The target is the putative N-acetyltransferase YjcF from Alphaproteobacteria.

Target sequence: MTWAIEVVTDYTPCEELRRIVFQGEQGVSDEDEWDGLDDQAVHLLATIEGRPVGSARLLTKGGTGKISRVCVLKDVRGSGLGAALIKASVAHFEAQSNVARCMLGAQCHAIGFYEALGFIAYGPVYDDAGIDHRDMERTL

Starting minibinder sequence: SEEEARAAMIEFMENNVLDLIASGNPPLSMLVYRLYEESEGDAERFLELFEEAAEGEDAMEFLELFREFVEELRRRQ

Here is the predicted structure of the unmutated complex.
């Protein structure tokens, strides 16, 4: 399975993937999913032979890069694309001279997998959509 | 060897748990991780636990993927 991951300026495919995955599969409300920040973000799109299969959203504030909205289609499960999208997000921030760290919110049961990608958990456990989370960060 | 099987299990979980989360099935990812911990990383023990607990289409798809992984581990011994 060979994907390409690229920054896109037309993020319409990313919006459609998020609609399928977060709203269709998980039932995330319009209010929770669409927070008005997409126009400010860098969007990564993963494709297989031109078909959109995954995406991530990158925001920068105050020298910190935030990775969020990482999604993959159901039919590419088990491929490692989720981890690949996170690695590509980190590489994007590493290339920015004004970004010193990146962060994400991790479901607590997945912390060990983010640690394998170089992230360290910090701060308190918090609830997001009924699931315990902690923030995690990586110095760049 | 047992060390090689444990390393393969870790790699399998690294490739799969984040995809489960990213594809919109947190409950399945939580079950998978809980049973991975209970199995102490032993693929045969995980298979026993997951076969008993799996419900629904997504869980059965993961189970089939994991069965193929276990068959590959068995062939390497």
């Amino acid at each position: 399975m060979t994907w390409a991951i690229e920054v896109v300026t037309d993020y319409t495919p990313c919006e459609e993937l998020r609609r399928i995955v977060f709203q269709g599969e998980q039932g995330v409300s319009d209010e929770d999913e669409w927070d008005g920040l997409d126009d400010q973000a860098v969007h990564l799109l993963a494709t297989i032979e031109g078909r959109p299969v995954g995406s991530a959203r990158l925001l920068t504030k105050g020298g910190t890069g935030k990775i969020s909205r990482v999604c993959v289609l159901k039919d590419v499960r088990g491929s490692g694309l989720g981890a690949a999208l996170i690695k590509a997000s980190v590489a994007h921030f590493e290339a920015q001279s004004n970004v010193a760290r990146c962060m994400l919110g991790a479901q607590c049961h997945a912390i060990g997998f983010y640690e394998a990608l170089g992230f360290i958990a910090y701060g308190p456990v918090y609830d997001d959509a009924g699931i315990d989370h902690r923030d995690m960060e990586r110095t760049l | 060897s047992e060390e090689e099987a444990r390393a393969a299990m870790i790699e399998f979980m690294e490739n799969n748990v984040l995809d489960l989360i990213a594809s919109g099935n947190p409950p399945l990812s939580m079950l998978v991780y809980r049973l991975y911990e209970e199995s102490e990383g032993d693929a045969e023990r995980f298979l026993e636990l997951f076969e008993e607990a799996a419900e629904g289409e997504d869980a059965m798809e993961f189970l089939e993927l994991f069965r193929e992984f276990v068959e590959e581990l068995r062939r390497r011994q």

Nothing here is measured: all structures and all effects on binding are computed predictions.

The first candidate carries L20Q in helix 1 of the binder, where the leucine only grazes target R77. The mutation is likely to be highly detrimental to binding relative to the starting design, which remains the incumbent. The variant cannot be placed reliably on the target. So slight a contact does not explain the loss, although the position may need a nonpolar side chain to support the binder's own structure.

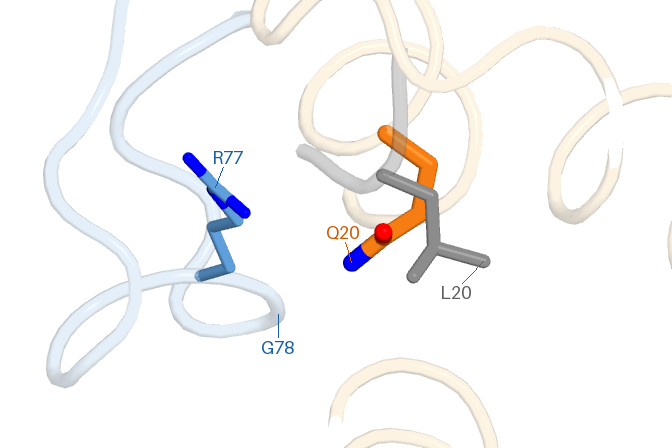
L20Q beside target R77 and G78, with the old side chain in gray, the new one in orange and target residues in blue. Here and below, any dashes link polar atoms that lie close in one sampled model; the text counts only contacts that most of the models share.

E57L changes a glutamate in binder helix 4 that makes no consistent contact with the target. Predicted binding comes out far weaker than for the incumbent. No dependable bound arrangement emerges, and the contacts offer no explanation.

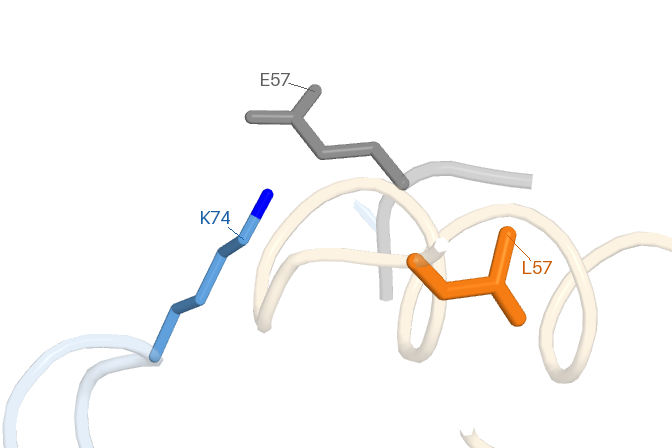
E57L, overlaid on the incumbent's pose, with target K74.

Y33F removes the hydroxyl from a tyrosine in binder helix 2 that rests against target H109 and F113. The mutation is predicted to destabilize the complex. Phenylalanine keeps both contacts, but binder I21 loses its packing with target H109, and binder S23 with target V72. The polar group may help indirectly to seat the binder.

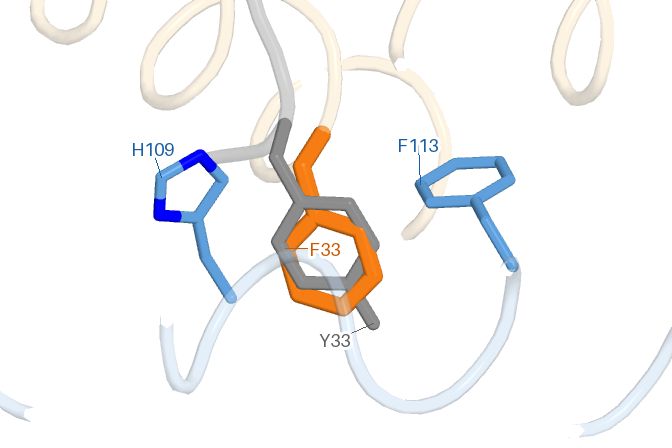
Y33F with target H109 and F113.

A22L enlarges a binder alanine in helix 1 that nestles against target V70, C71 and V72 and shares a backbone hydrogen bond with V72. The variant's affinity is estimated to be much lower than the incumbent's. Its position on the target becomes uncertain, plausibly because leucine does not fit where the backbones approach so closely.

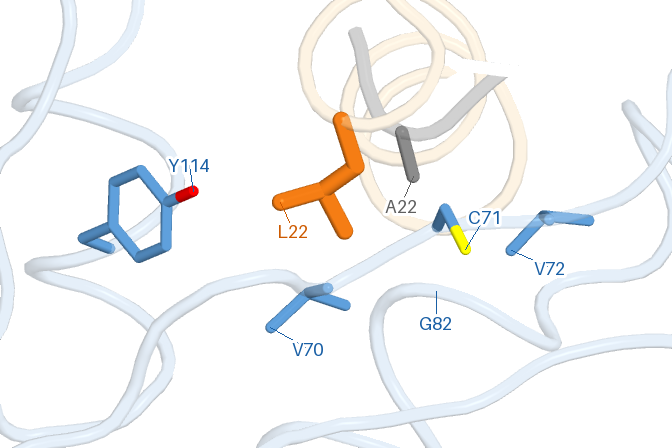
A22L among target V70, C71, V72, G82 and Y114.

The next candidate, E14T, replaces a glutamate in binder helix 1 that lies against target F113. In this mutant, predicted binding is greatly enhanced, and it becomes the incumbent. Threonine contacts target L117 as well as F113, and binder Y36 now reaches F113 too. Binder L18 loses its contact with that ring, and binder N15 its backbone hydrogen bond to target G80. A small, uncharged side chain with a methyl group probably suits this hydrophobic patch better than a carboxylate does.

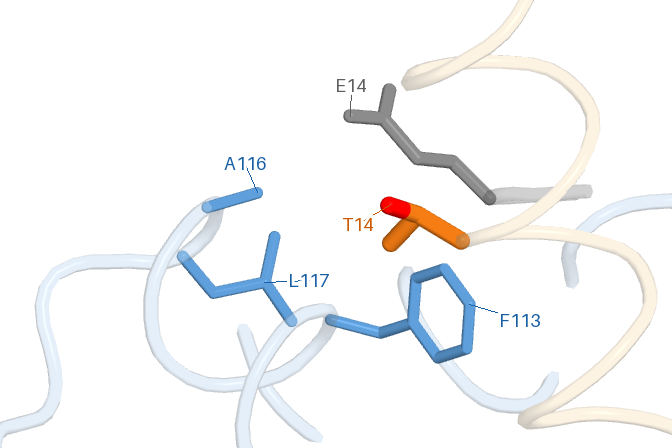
E14T with target F113, A116 and L117.

On the E14T background, L20M alters the binder leucine that now leans on target R77. Predicted affinity stays roughly level with the incumbent, so the mutation is not kept. Methionine only brushes R77, which gains a salt bridge to binder E61 and loses contacts with binder S23. Set beside L20Q, the result suggests that nonpolar character matters more here than exact shape.

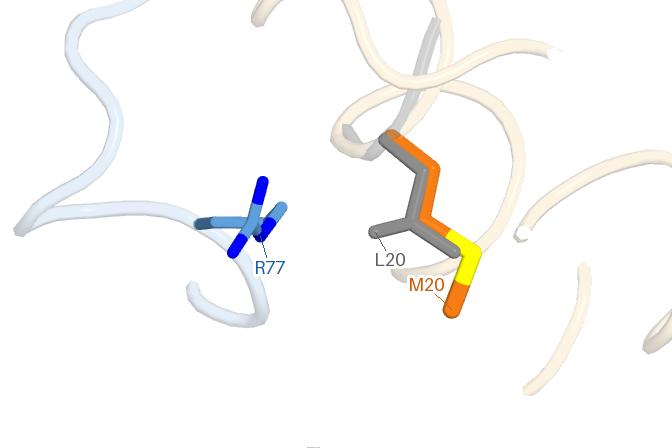
L20M next to target R77.

I21N puts an amide in place of an isoleucine in binder helix 1 that contacts target Q107 and H109. Relative to the incumbent, it is expected to be severely detrimental to binding. No well-defined complex is obtained. The shorter, polar asparagine probably cannot supply the nonpolar surface that isoleucine presents to these residues.

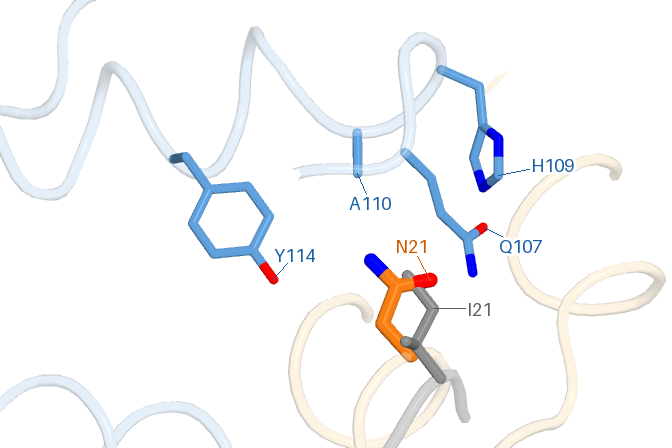
I21N with target Q107, H109, A110 and Y114.

V17M lengthens a side chain in binder helix 1 that sits against target F113. Computed binding comes out about equal to the incumbent's, and valine stays. Methionine still meets F113, while binder Y33 loses that contact and binder I21 shifts from target H109 to A110. The patch appears to accept either hydrophobic residue after small adjustments.

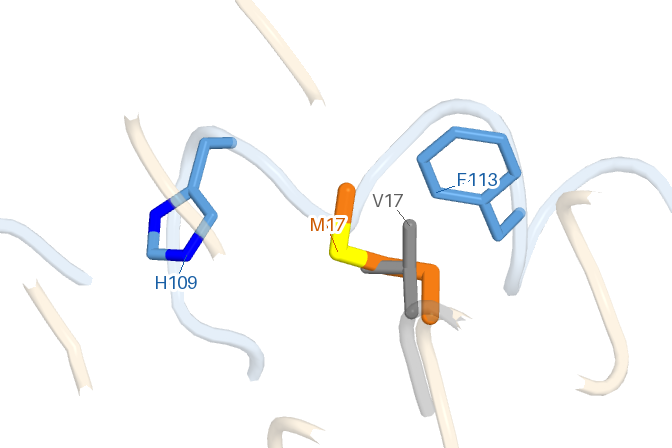
V17M with target H109 and F113.

P26Y replaces a proline in binder helix 2 that touches target Q26, Q107 and I131. The modelled outcome is a more stable complex, making E14T+P26Y the incumbent. Tyrosine retains these contacts and adds a hydrogen bond to target Q26, although a backbone hydrogen bond between binder S23 and target R77 is lost. The gain plausibly comes from combining a broad packing surface with a polar group able to engage the glutamine.

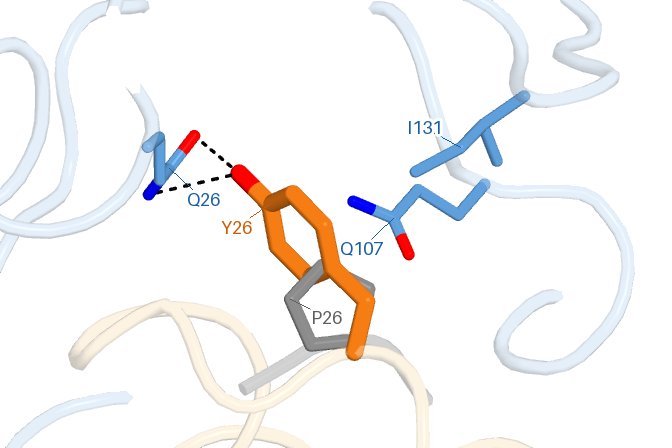
P26Y with target Q26, Q107 and I131.

S29D introduces a charge in binder helix 2, at a serine that forms a hydrogen bond with target H109. Affinity is estimated to be far lower than that of the incumbent. Aspartate also bonds to H109, but binder I21 loses its packing on that histidine, and target R77 trades a hydrogen bond with binder S23 for a salt bridge with binder E61. The cost may lie in partly burying a larger, charged group, which keeping the hydrogen bond does not offset.

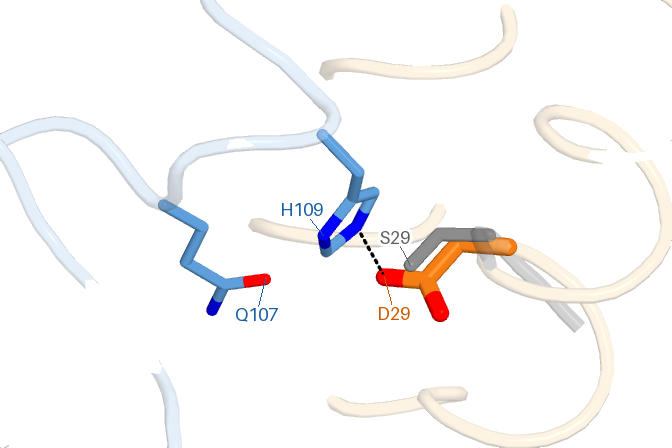
S29D with target Q107 and H109.

Y33W places a larger ring at the binder tyrosine that contacts target H109 and F113. In this mutant, predicted binding is essentially preserved, and the incumbent stands. Tryptophan touches H109 but not F113, and binder I21 loses contact with target Q107. Extra aromatic surface seems to bring no advantage here.

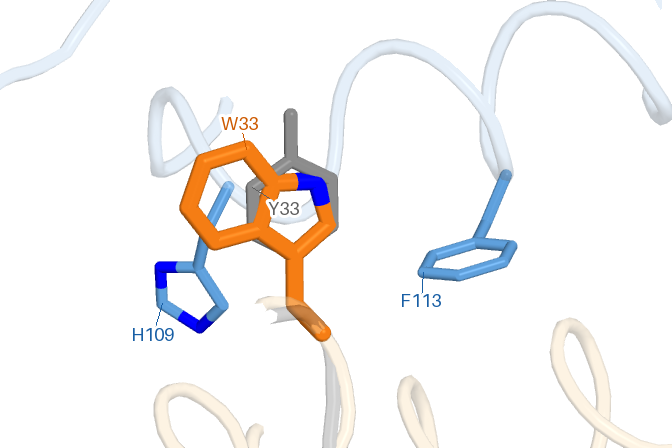
Y33W with target H109 and F113.

M30R exchanges a methionine in binder helix 2, which lies against target H109 and I131, for arginine. Affinity is expected to stay level with the incumbent, and the mutation is not carried forward. The H109 contact survives and the I131 contact does not, while binder I21 again parts from target Q107. The long aliphatic stem of arginine may stand in for methionine against the histidine.

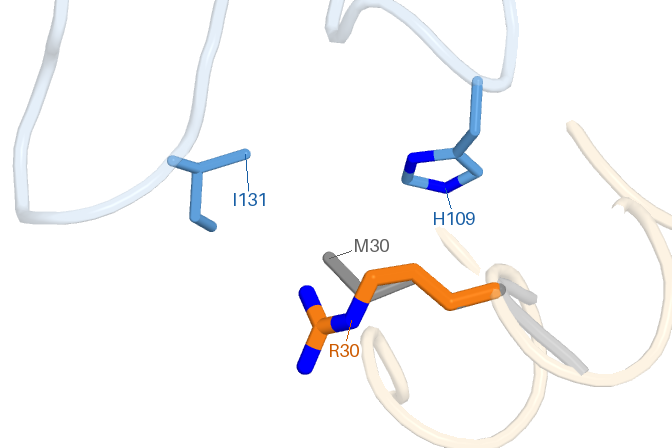
M30R with target H109 and I131.

D19T alters an aspartate in binder helix 1 that contacts target R77 and G80 and forms hydrogen bonds with the target backbone from G78 through G82. The mutation is likely to be detrimental to binding relative to the incumbent. Threonine still touches G80 but bonds only to L81 and G82. Binder S23 loses its hydrogen bond to target R77 and binder D58 its salt bridge to target K74, while binder E61 pairs with R77. A carboxylate probably best matches the backbone NH groups where this glycine-rich loop enters a helix.

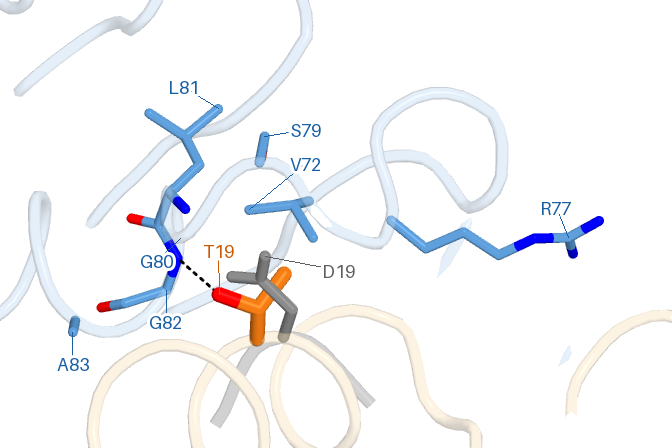
D19T with target V72, R77 and S79 through A83.

M30S shortens the binder methionine that spans target H109 and I131. With serine, modelled binding comes out weaker than for the incumbent. The new side chain scarcely reaches H109, and binder L20 and I21 lose their contacts with target R77 and H109, respectively. Since arginine is tolerated, the position appears to need enough length to lie against the histidine.

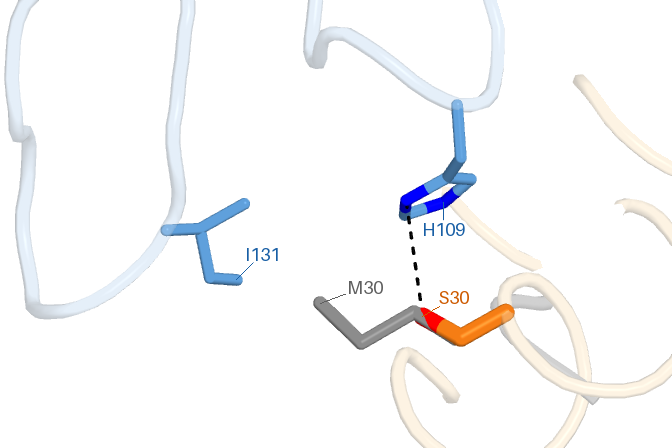
M30S with target H109 and I131.

D58L removes the charge from an aspartate in binder helix 4 that forms salt bridges with target K74 and R77. The predicted outcome is a strongly destabilized complex. Leucine makes only glancing contact with R77, which also loses its interactions with binder L20 and S23. A new salt bridge from binder E61 to R77 does not compensate. The aspartate probably both complements this basic loop and holds the arginine in place for helix 1.

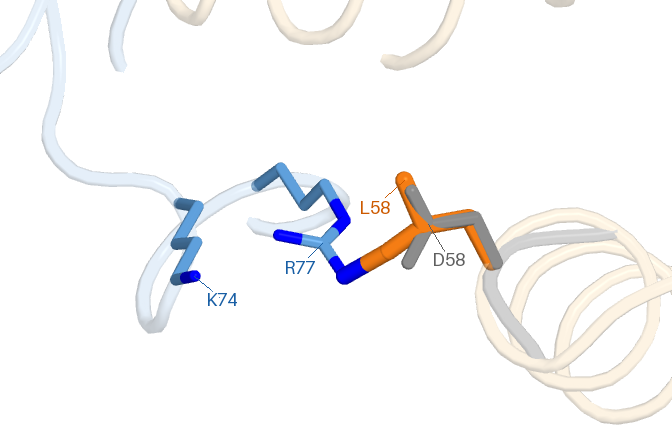
D58L with target K74 and R77.

Y33T substitutes a small, branched residue for the binder tyrosine lying on target H109 and F113. The variant's affinity is estimated to be higher than the incumbent's, and E14T+P26Y+Y33T takes over. Threonine maintains both contacts, while binder I21 loses target Q107, so the contacts do not explain the gain. A ring is apparently unnecessary. Threonine, tyrosine and tryptophan all have a polar group that phenylalanine lacks, which may matter, though Y33F is assessed on an earlier background.

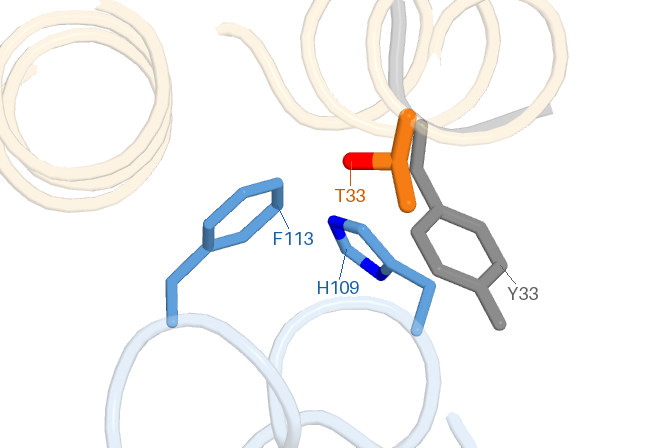
Y33T with target H109 and F113.

D19A trims to a methyl group the binder aspartate that touches target R77 and G80 and bonds to the backbone of G78 through G82. In this mutant, computed binding is diminished, and aspartate is retained. Alanine contacts R77 but makes none of those hydrogen bonds. Binder S23 also loses target V72, and binder E61 again pairs with target R77. As with threonine, the likely cause is the missing carboxylate at the glycine-rich loop.

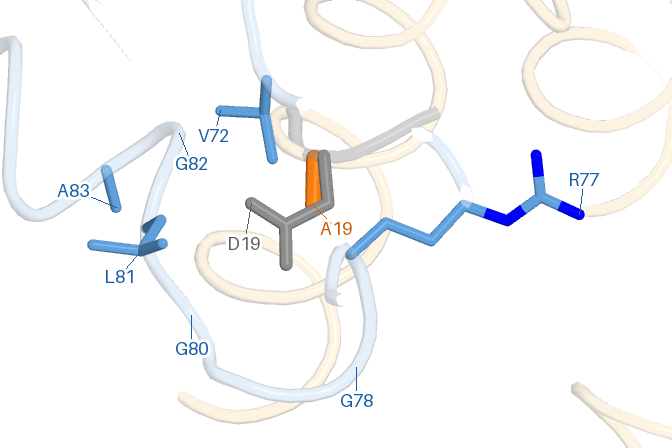
D19A with target V72, R77, G78 and G80 through A83.

The best design overall is E14T+P26Y+Y33T. It is predicted to bind far better than the starting design, and its interface is modelled with confidence.

Final sequence: SEEEARAAMIEFMTNNVLDLIASGNYPLSMLVTRLYEESEGDAERFLELFEEAAEGEDAMEFLELFREFVEELRRRQ

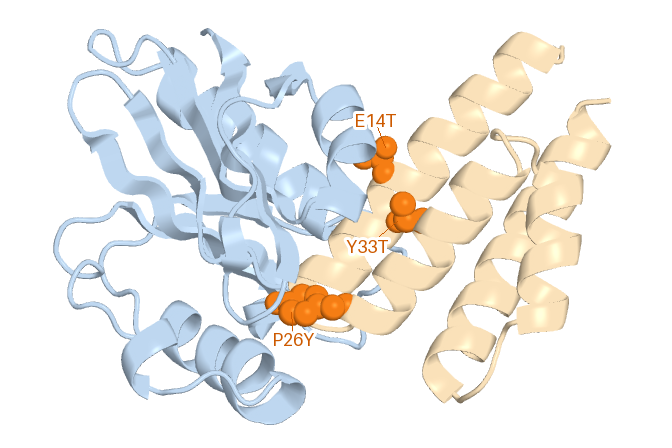
The final complex, with the target in pale blue, the binder in pale orange and side chains that differ from the start as orange spheres.

The predictions favor a binder that meets the target's loop from V70 to G80 with acidic and small residues. Binder D19 supplies a carboxylate for the backbone of target G78 through G82, and binder D58 pairs with target K74 and R77. Binder A22 is small enough to allow a backbone hydrogen bond with target V72, and the neighboring binder S23 bonds to target R77.

Around target F113, Y114 and L117, the predictions favor uncharged packing from binder M13, T14, L18 and Y36, with valine or methionine at position 17. Target H109 is best surrounded by a nonpolar I21, a small neutral S29, a long side chain at position 30 and threonine at position 33 of the binder. Tyrosine at binder position 26 offers both packing and a hydrogen bond to target Q26.

The binder changes predicted to be worth avoiding are added bulk at 22, polar amides at 20 or 21, acidic residues at 14 or 29, serine at 30, phenylalanine at 33 and loss of the carboxylate at 19 or 58. Leucine at 57 is also disfavored, even though the glutamate there has no steady partner on the target.